Researcher: The target is the ribonuclease P protein component from Paludibacter: MSNTGLSFPKKEHLTGEIRVKRLFTEGQSFLAYPLRVVFLPDEPREIPLQALFSVPKRRFKRANKRNLLKRRMREAFRLHKSSLTGVLSQKALTIDVAFTYVANEPIAFSVIERKMIEALNILKEKAV

The starting nanobody, numbered sequentially like the target, is: EVQLVESGGGLVQAGGSLRLSCVASGITIGRRVMAWYRQPPGNERDWVATINSRGTRYADSVKGRFTVSRDNAKNTLYLQMNSLEPEDTATYYCWDFRKLIWGQGTLVTVSS

Here is the predicted structure of the unmutated complex.
């Protein structure tokens, strides 16, 4: 269904308790504030890049605020992931990634977008 | 500690063949995702091929001429290079995706 590089379909969502635990236990991390990025090179799968997005309850008590920030991160990812997914697919590589929001205040979409672009470029440099 | 050591490079005439070896220590190659990259003189490192548990993938420039294989008994990754062209001149590197580590490289020079 996703014929465009700009969609973020369910198959690109990183799910599964075992896989998520492995990502945070074995993954490598870096910071593109306000994003903390944890990633793990993984065995080949049909979908080369699967992502999850987290906003800690300790930083934002209200669920609607957390959901807003998650949507901002997902939207930024959806808009800019295609260069990385293309290279991973070309080279037959697979990465699991998590983006965690680590600021204590809501940050504007334009800043999150800029830092998502930075994060995706760092991933490309480190893992491809 | 993990090490990858490439060997088998050298001078070869266009149309010739070479086989590169990458011996791993500190890891078991097994079905790990590994790759060959090359760096032509004065240029950036280029992807050549990936081997994973499901098979191999090749850059368009080497398809049909290069073959990646591994021998788990010897813990060694191979790159068989046939029909070599001067444009294949480069330092060739073995790479382990899980550890994100490179070998020291082995120089291949293809003369016309």
């Amino acid at each position: 269904m996703s014929n465009t590089g700009l969609s973020f379909p369910k198959k690109e969502h990183l799910t599964g308790e075992i896989r998520v635990k492995r990502l945070f236990t074995e993954g490598q991390s870096f910071l593109a504030y306000p994003l903390r990025v944890v990633f793990l090179p993984d065995e080949p799968r049909e979908i080369p890049l699967q992502a999850l997005f987290s906003v800690p309850k300790r930083r934002f008590k209200r669920a609607n605020k957390r959901n807003l920030l998650k949507r901002r991160m997902r939207e930024a990812f959806r808009l800019h992931k295609s260069s990385l997914t293309g290279v991973l697919s070309q080279k037959a590589l697979t990465i699991d990634v998590a983006f965690t929001y680590v600021a204590n205040e809501p940050i504007a979409f334009s800043v999150i977008e800029r830092k998502m672009i930075e994060a995706l470029n760092i991933l490309k440099e480190k893992a491809v | 500690e993990v090490q990858l050591v490439e060997s088998g490079g050298g001078l070869v005439q266009a149309g010739g063949s070479l086989r590169l070896s990458c011996v791993a220590s500190g890891i078991t190659i097994g079905r790990r995702v590994m790759a060959w990259y090359r760096q032509p003189p004065g240029n950036e490192r280029d992807w050549v091929a990936t081997i994973n548990s499901r098979g191999t993938r090749y850059a368009d420039s080497v398809k049909g001429r290069f073959t990646v294989s591994r021998d788990n008994a010897k813990n060694t990754l191979y790159l068989q290079m046939n029909s070599l062209e001067p444009e294949d001149t480069a330092t060739y590197y073995c790479w382990d995706f899980r550890k994100l580590i490179w070998g020291q490289g082995t120089l291949v020079t293809v003369s016309s």

Modeller: All structures and shifts in binding here are computed predictions, and none has been checked by experiment.

Researcher: The first mutant is R57->P, in the binder's CDR2. The arginine hydrogen-bonds to the backbone of target S89 and Q90 and rests against A92.

Modeller: The replacement is predicted to be tolerated, and the starting design remains the reference. Proline loses those hydrogen bonds but lies against target K91 and A92, so nonpolar contact may compensate.

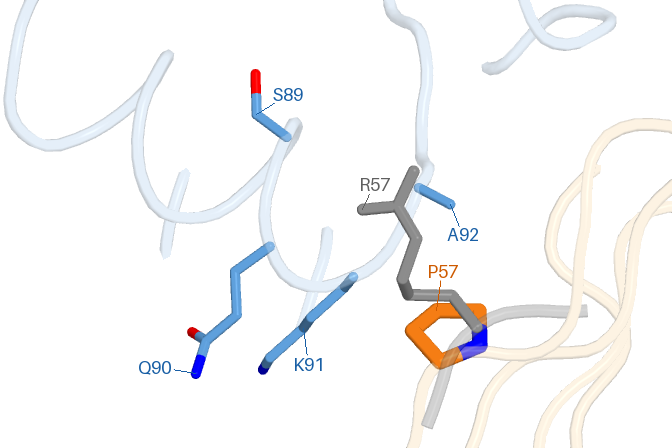
R57->P beside target S89, Q90, K91 and A92, with the old side chain gray, the new one orange and target residues blue. Each close-up shows one of several predicted models, with close polar atoms joined by dashes; a bond that most other predictions lack is treated as absent in the text.

Researcher: What about V33->L in CDR1 with R98->E in CDR3? V33 grazes target D42, P44 and L93, while R98 forms a salt bridge with target E26, close to R22.

Modeller: Predicted affinity falls sharply, with no reliable binding arrangement. Glutamate might suit R22 but would repel E26, and leucine may crowd the loop around P44. Either could be responsible.

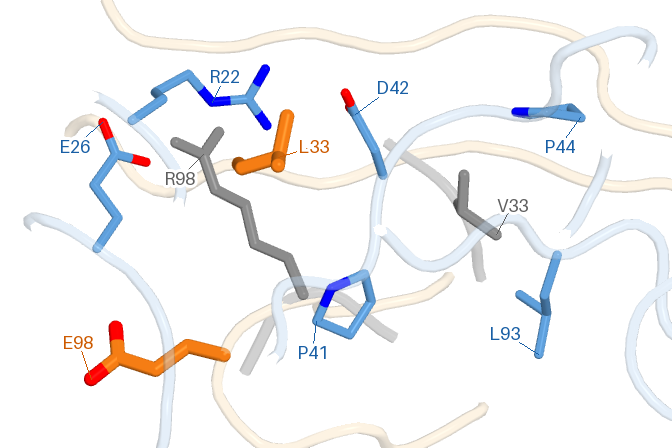
V33->L and R98->E with target R22, E26, D42, P44 and L93.

Researcher: And N52->I alone? This CDR2 asparagine sits against target P44.

Modeller: The mutant is far less likely to bind, by the model, which cannot place it with confidence. Although a hydrophobic residue might seem a good neighbour for proline, the site may need asparagine's polar amide or its unbranched base.

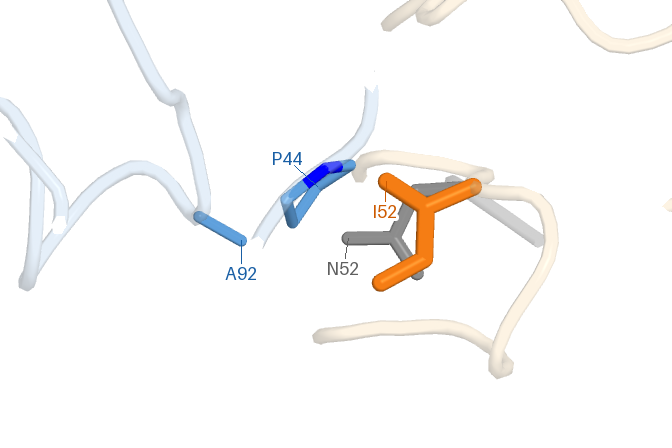
N52->I near target P44 and A92.

Researcher: Take N52->G with L100->I. Binder N52 meets target P44, and L100, in CDR3, contacts target F39 and A127.

Modeller: The pair is predicted to be severely damaging, leaving the complex unresolved. Glycine removes the side chain facing P44, and isoleucine reshapes a hydrophobic contact. Their effects cannot be separated.

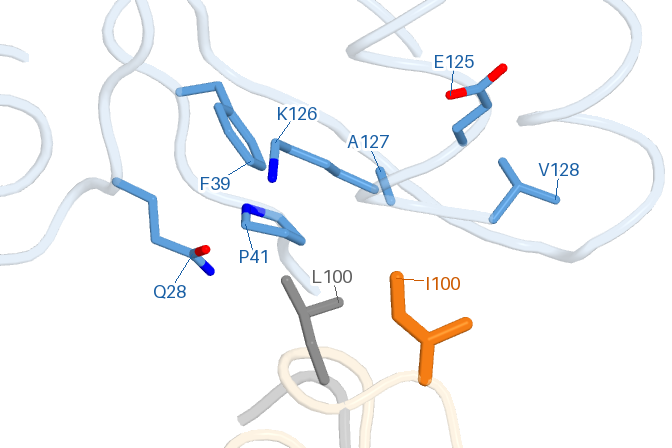
L100->I among target F39, P41 and A127.

Researcher: How does T50->V with N52->R fare? In CDR2, T50 hydrogen-bonds to the backbone of target K91, and N52 touches P44.

Modeller: Predicted affinity drops steeply, and no dependable pose emerges. Valine has threonine's shape without the hydroxyl for that bond, while arginine may be too long for position 52.

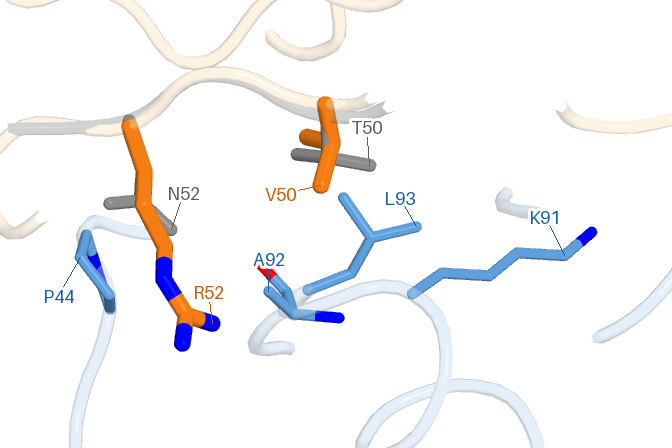
T50->V and N52->R, overlaid on the reference pose, near target P44, K91 and A92.

Researcher: Next is G30->R with R57->K. G30, in CDR1, has no consistent target contact; R57 bonds to the backbone of target S89 and Q90 and touches A92.

Modeller: This mutant is more likely to bind, by the model, and becomes the reference. K57 keeps those bonds and the A92 contact, and also leans on Q90. Binder T50 now meets A92, though binder Y37 loses its hydrogen bond to the backbone of target V128. Lysine may fit more snugly, but R30 could contribute despite finding no stable partner.

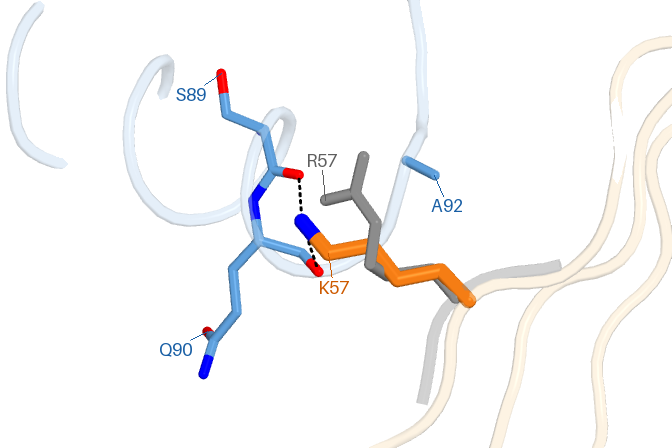
R57->K alongside target S89, Q90 and A92.

Researcher: What happens with R31->Y and N52->E? R31, in CDR1, brushes target E43, and N52 rests on P44.

Modeller: They are predicted to be very damaging, with no trustworthy complex. Removing a positive charge and adding a negative one plausibly suits a loop carrying target D42, E43 and E46 poorly.

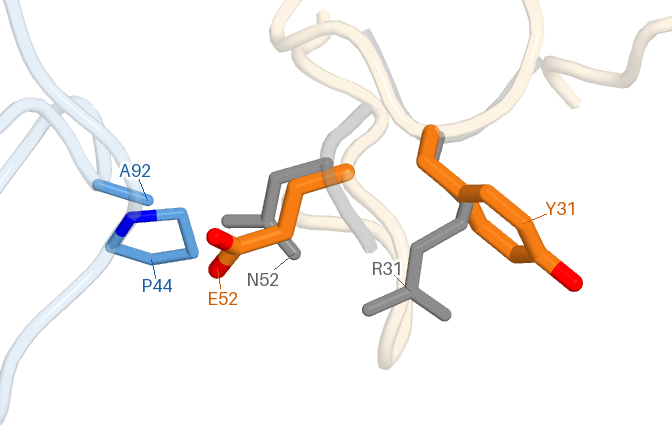
R31->Y and N52->E, superimposed on the reference pose, with target P44 and A92.

Researcher: Consider S53->L in CDR2 with K99->R in CDR3. The serine lightly touches target E43 and P44, and the lysine just reaches target Q28.

Modeller: Predicted affinity falls, so neither is kept. L53 presses against E43, while R99 still only grazes Q28. A greasy side chain beside a carboxylate may be unfavourable, though leucine's part is not isolated.

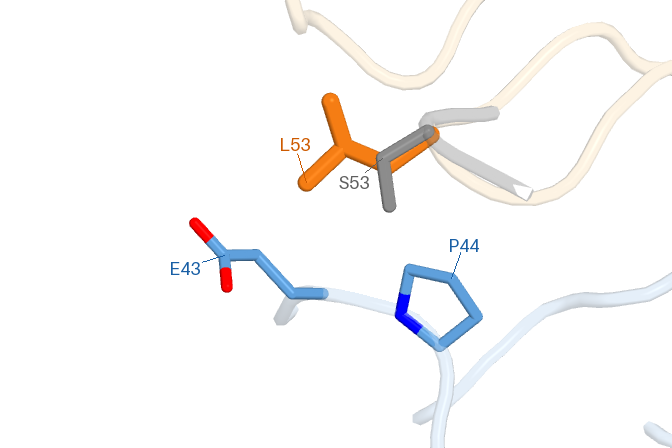
S53->L next to target E43 and P44.

Researcher: And V33->I with K57->S? V33 skims target D42, P44 and L93; K57 bonds to the backbone of target S89 and Q90 and contacts Q90 and A92.

Modeller: By the model, binding is much less likely, and the pose is uncertain. Position 33 may lack room for a larger residue, or serine may offer A92 too little nonpolar surface.

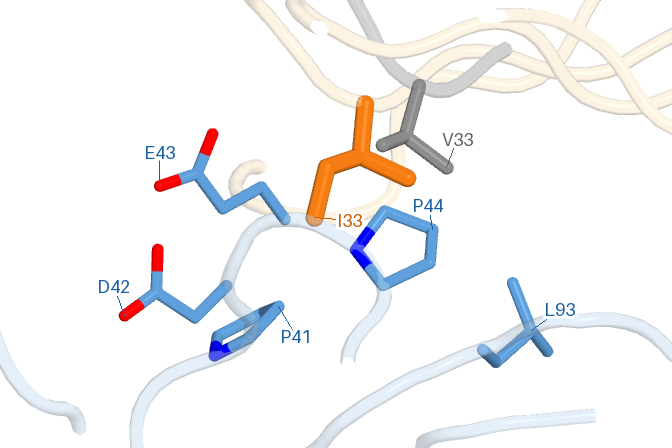
V33->I facing target D42, P44 and L93.

Researcher: Now K57->V with K99->N. K57 has those backbone bonds and lies against target Q90 and A92, while K99 has only a glancing contact with target Q28.

Modeller: The combination is predicted to be advantageous and is the new reference. V57 retains just the A92 contact, which binder T50 loses, and N99 remains marginal at Q28. As with proline, the backbone bonds from position 57 appear dispensable. Compact nonpolar contact may suffice, but the contacts do not explain the gain or assign it to either replacement.

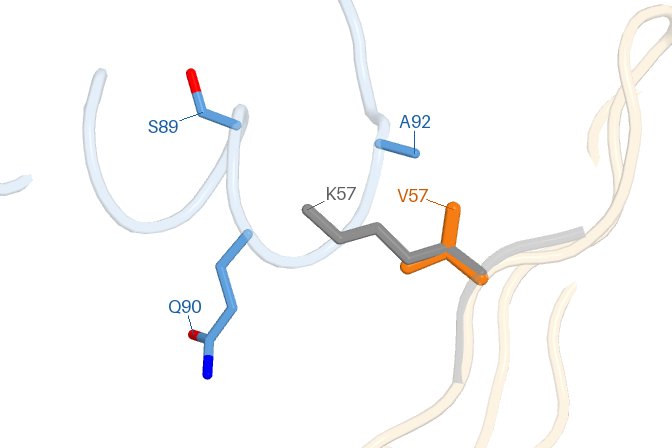
K57->V with target S89, Q90 and A92.

Researcher: What does V57->D do? The valine sits against target A92.

Modeller: Predicted affinity plunges, and the model finds no convincing placement. A carboxylate is probably a poor match for alanine's methyl group and the nearby backbone carbonyls, to which it cannot donate hydrogen bonds.

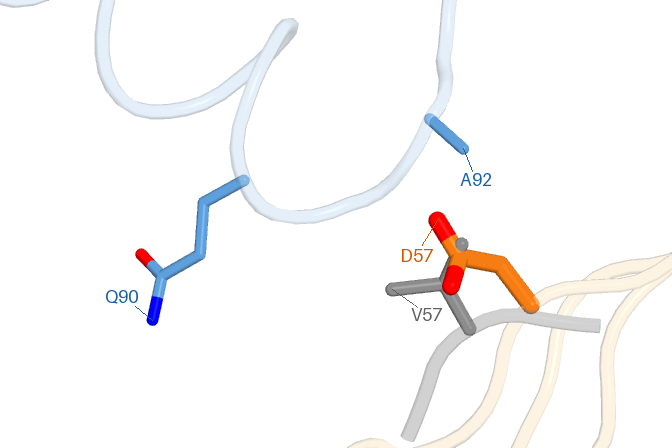
V57->D close to target Q90 and A92.

Researcher: How about V33->T by itself? That valine is in faint contact with target D42, P44 and L93.

Modeller: Predicted affinity rises, and this mutant takes over as the reference. T33 lightly touches E43, P44 and L93, and binder N52 gains a hydrogen bond to the backbone of target A92. Threonine adds polarity without bulk, which may help position that asparagine.

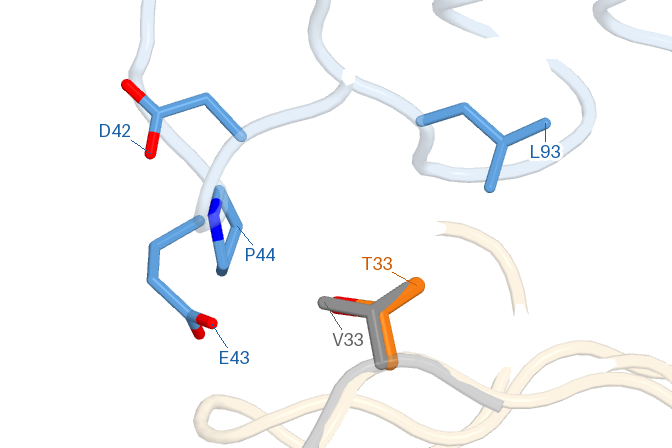
V33->T near target D42, E43, P44 and L93.

Researcher: In CDR3, take F97->L with L100->A. F97 nestles among target P41, L93, T94 and I95, and L100 now contacts target F39 and P41.

Modeller: This is predicted to be highly damaging, with no credible pose. Both replacements shrink side chains covering a largely hydrophobic patch, probably leaving it underfilled.

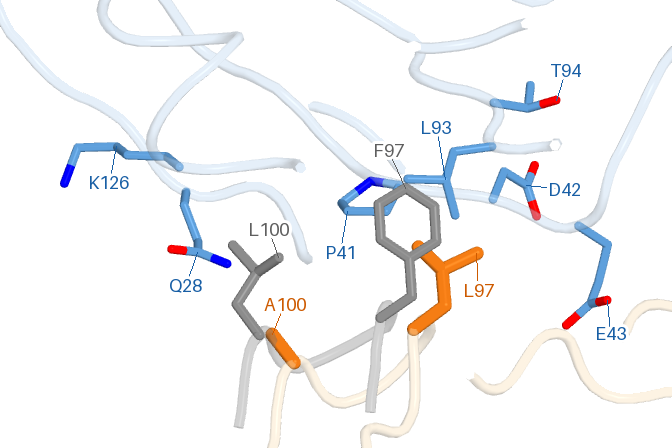
F97->L and L100->A with target P41, L93 and T94.

Researcher: What about T50->Y with V57->P? T50 bonds to the backbone of target K91, and V57 touches A92.

Modeller: The mutant is far less likely to bind, by the model, and has no settled orientation. Proline was tolerated in the starting design, so the bulky tyrosine is the likelier cause, although the background has changed.

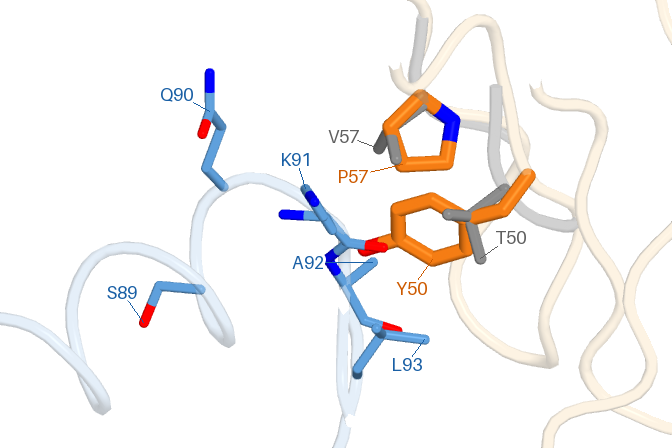
T50->Y and V57->P, laid over the reference pose, beside target Q90, K91 and A92.

Researcher: And T50->H alone, replacing the same partner of target K91?

Modeller: Predicted affinity falls a long way, without a well-defined complex. Histidine can form hydrogen bonds, but its ring probably cannot fit where threonine's small hydroxyl reaches the backbone.

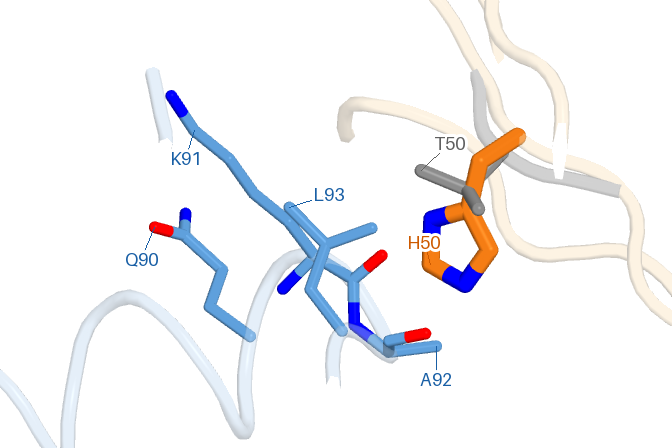
T50->H, overlaid on the reference pose, by target K91, A92 and L93.

Researcher: Then N99->Y. The asparagine only brushes target Q28.

Modeller: It is predicted to be tolerated, with essentially no change, so the reference keeps N99. Tyrosine also just skims Q28, suggesting that this position lies at the rim with room to spare.

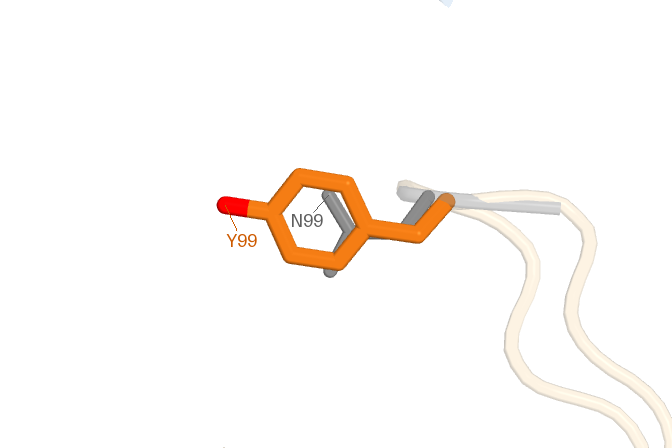
N99->Y, with no target residue near enough to be drawn.

Researcher: How does N52->F with S53->I fare? N52 touches target P44 and bonds to the A92 backbone; S53 grazes target E43 and P44.

Modeller: The pair is predicted to be strongly damaging, and no reliable pose results. Phenylalanine cannot supply the amide's hydrogen bond, and both replacements add hydrophobic bulk where space may be tight.

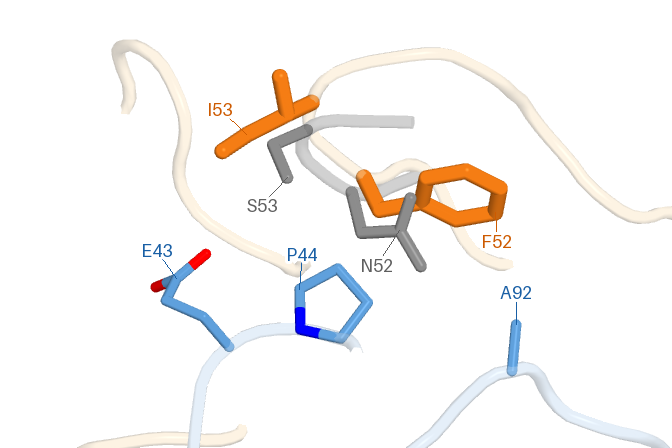
N52->F and S53->I, superimposed on the reference pose, near target E43, P44 and A92.

Researcher: Which design is best overall?

Modeller: The one carrying G30->R, V33->T, R57->V and K99->N. It is far more likely to bind than the start, by the model, and its interface is confidently predicted: EVQLVESGGGLVQAGGSLRLSCVASGITIRRRTMAWYRQPPGNERDWVATINSRGTVYADSVKGRFTVSRDNAKNTLYLQMNSLEPEDTATYYCWDFRNLIWGQGTLVTVSS

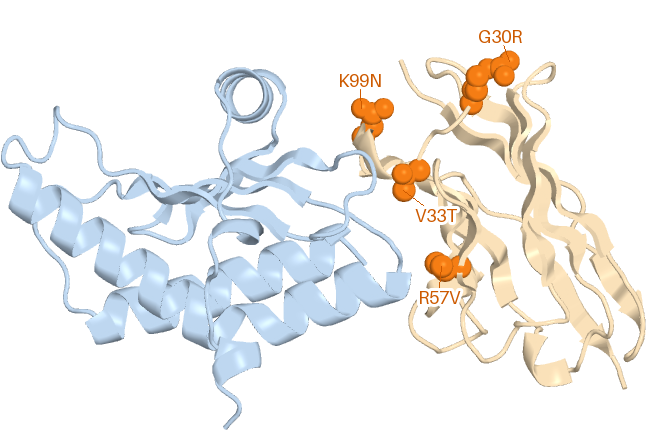
The whole final complex, target pale blue and binder pale orange, with side chains that differ from the start as orange spheres.

Researcher: What does this target want from a binder?

Modeller: The predictions favor small polar side chains facing its exposed backbone: T50 for target K91 and N52 for target A92, with threonine nearby at binder position 33. Binder position 57 accepts a compact nonpolar or long basic residue against A92, while position 99 appears permissive.

They also favor keeping large hydrophobic residues in CDR3, with F97 against target P41, L93, T94 and I95, and L100 against F39 and P41, plus R98 opposite target E26. These were changed only in pairs, so their individual importance is inferred. Binder W47 at target Q90 and K91, W95 at L93 and A127, and R54 at P44 and R45 complete the modelled interface but were never varied.

The predictions argue against replacing binder T50 or N52 and against aspartate at 57. Less certainly, they discourage extra bulk at 33 or 53, smaller residues at 97 and 100, and reversing the charge at 98.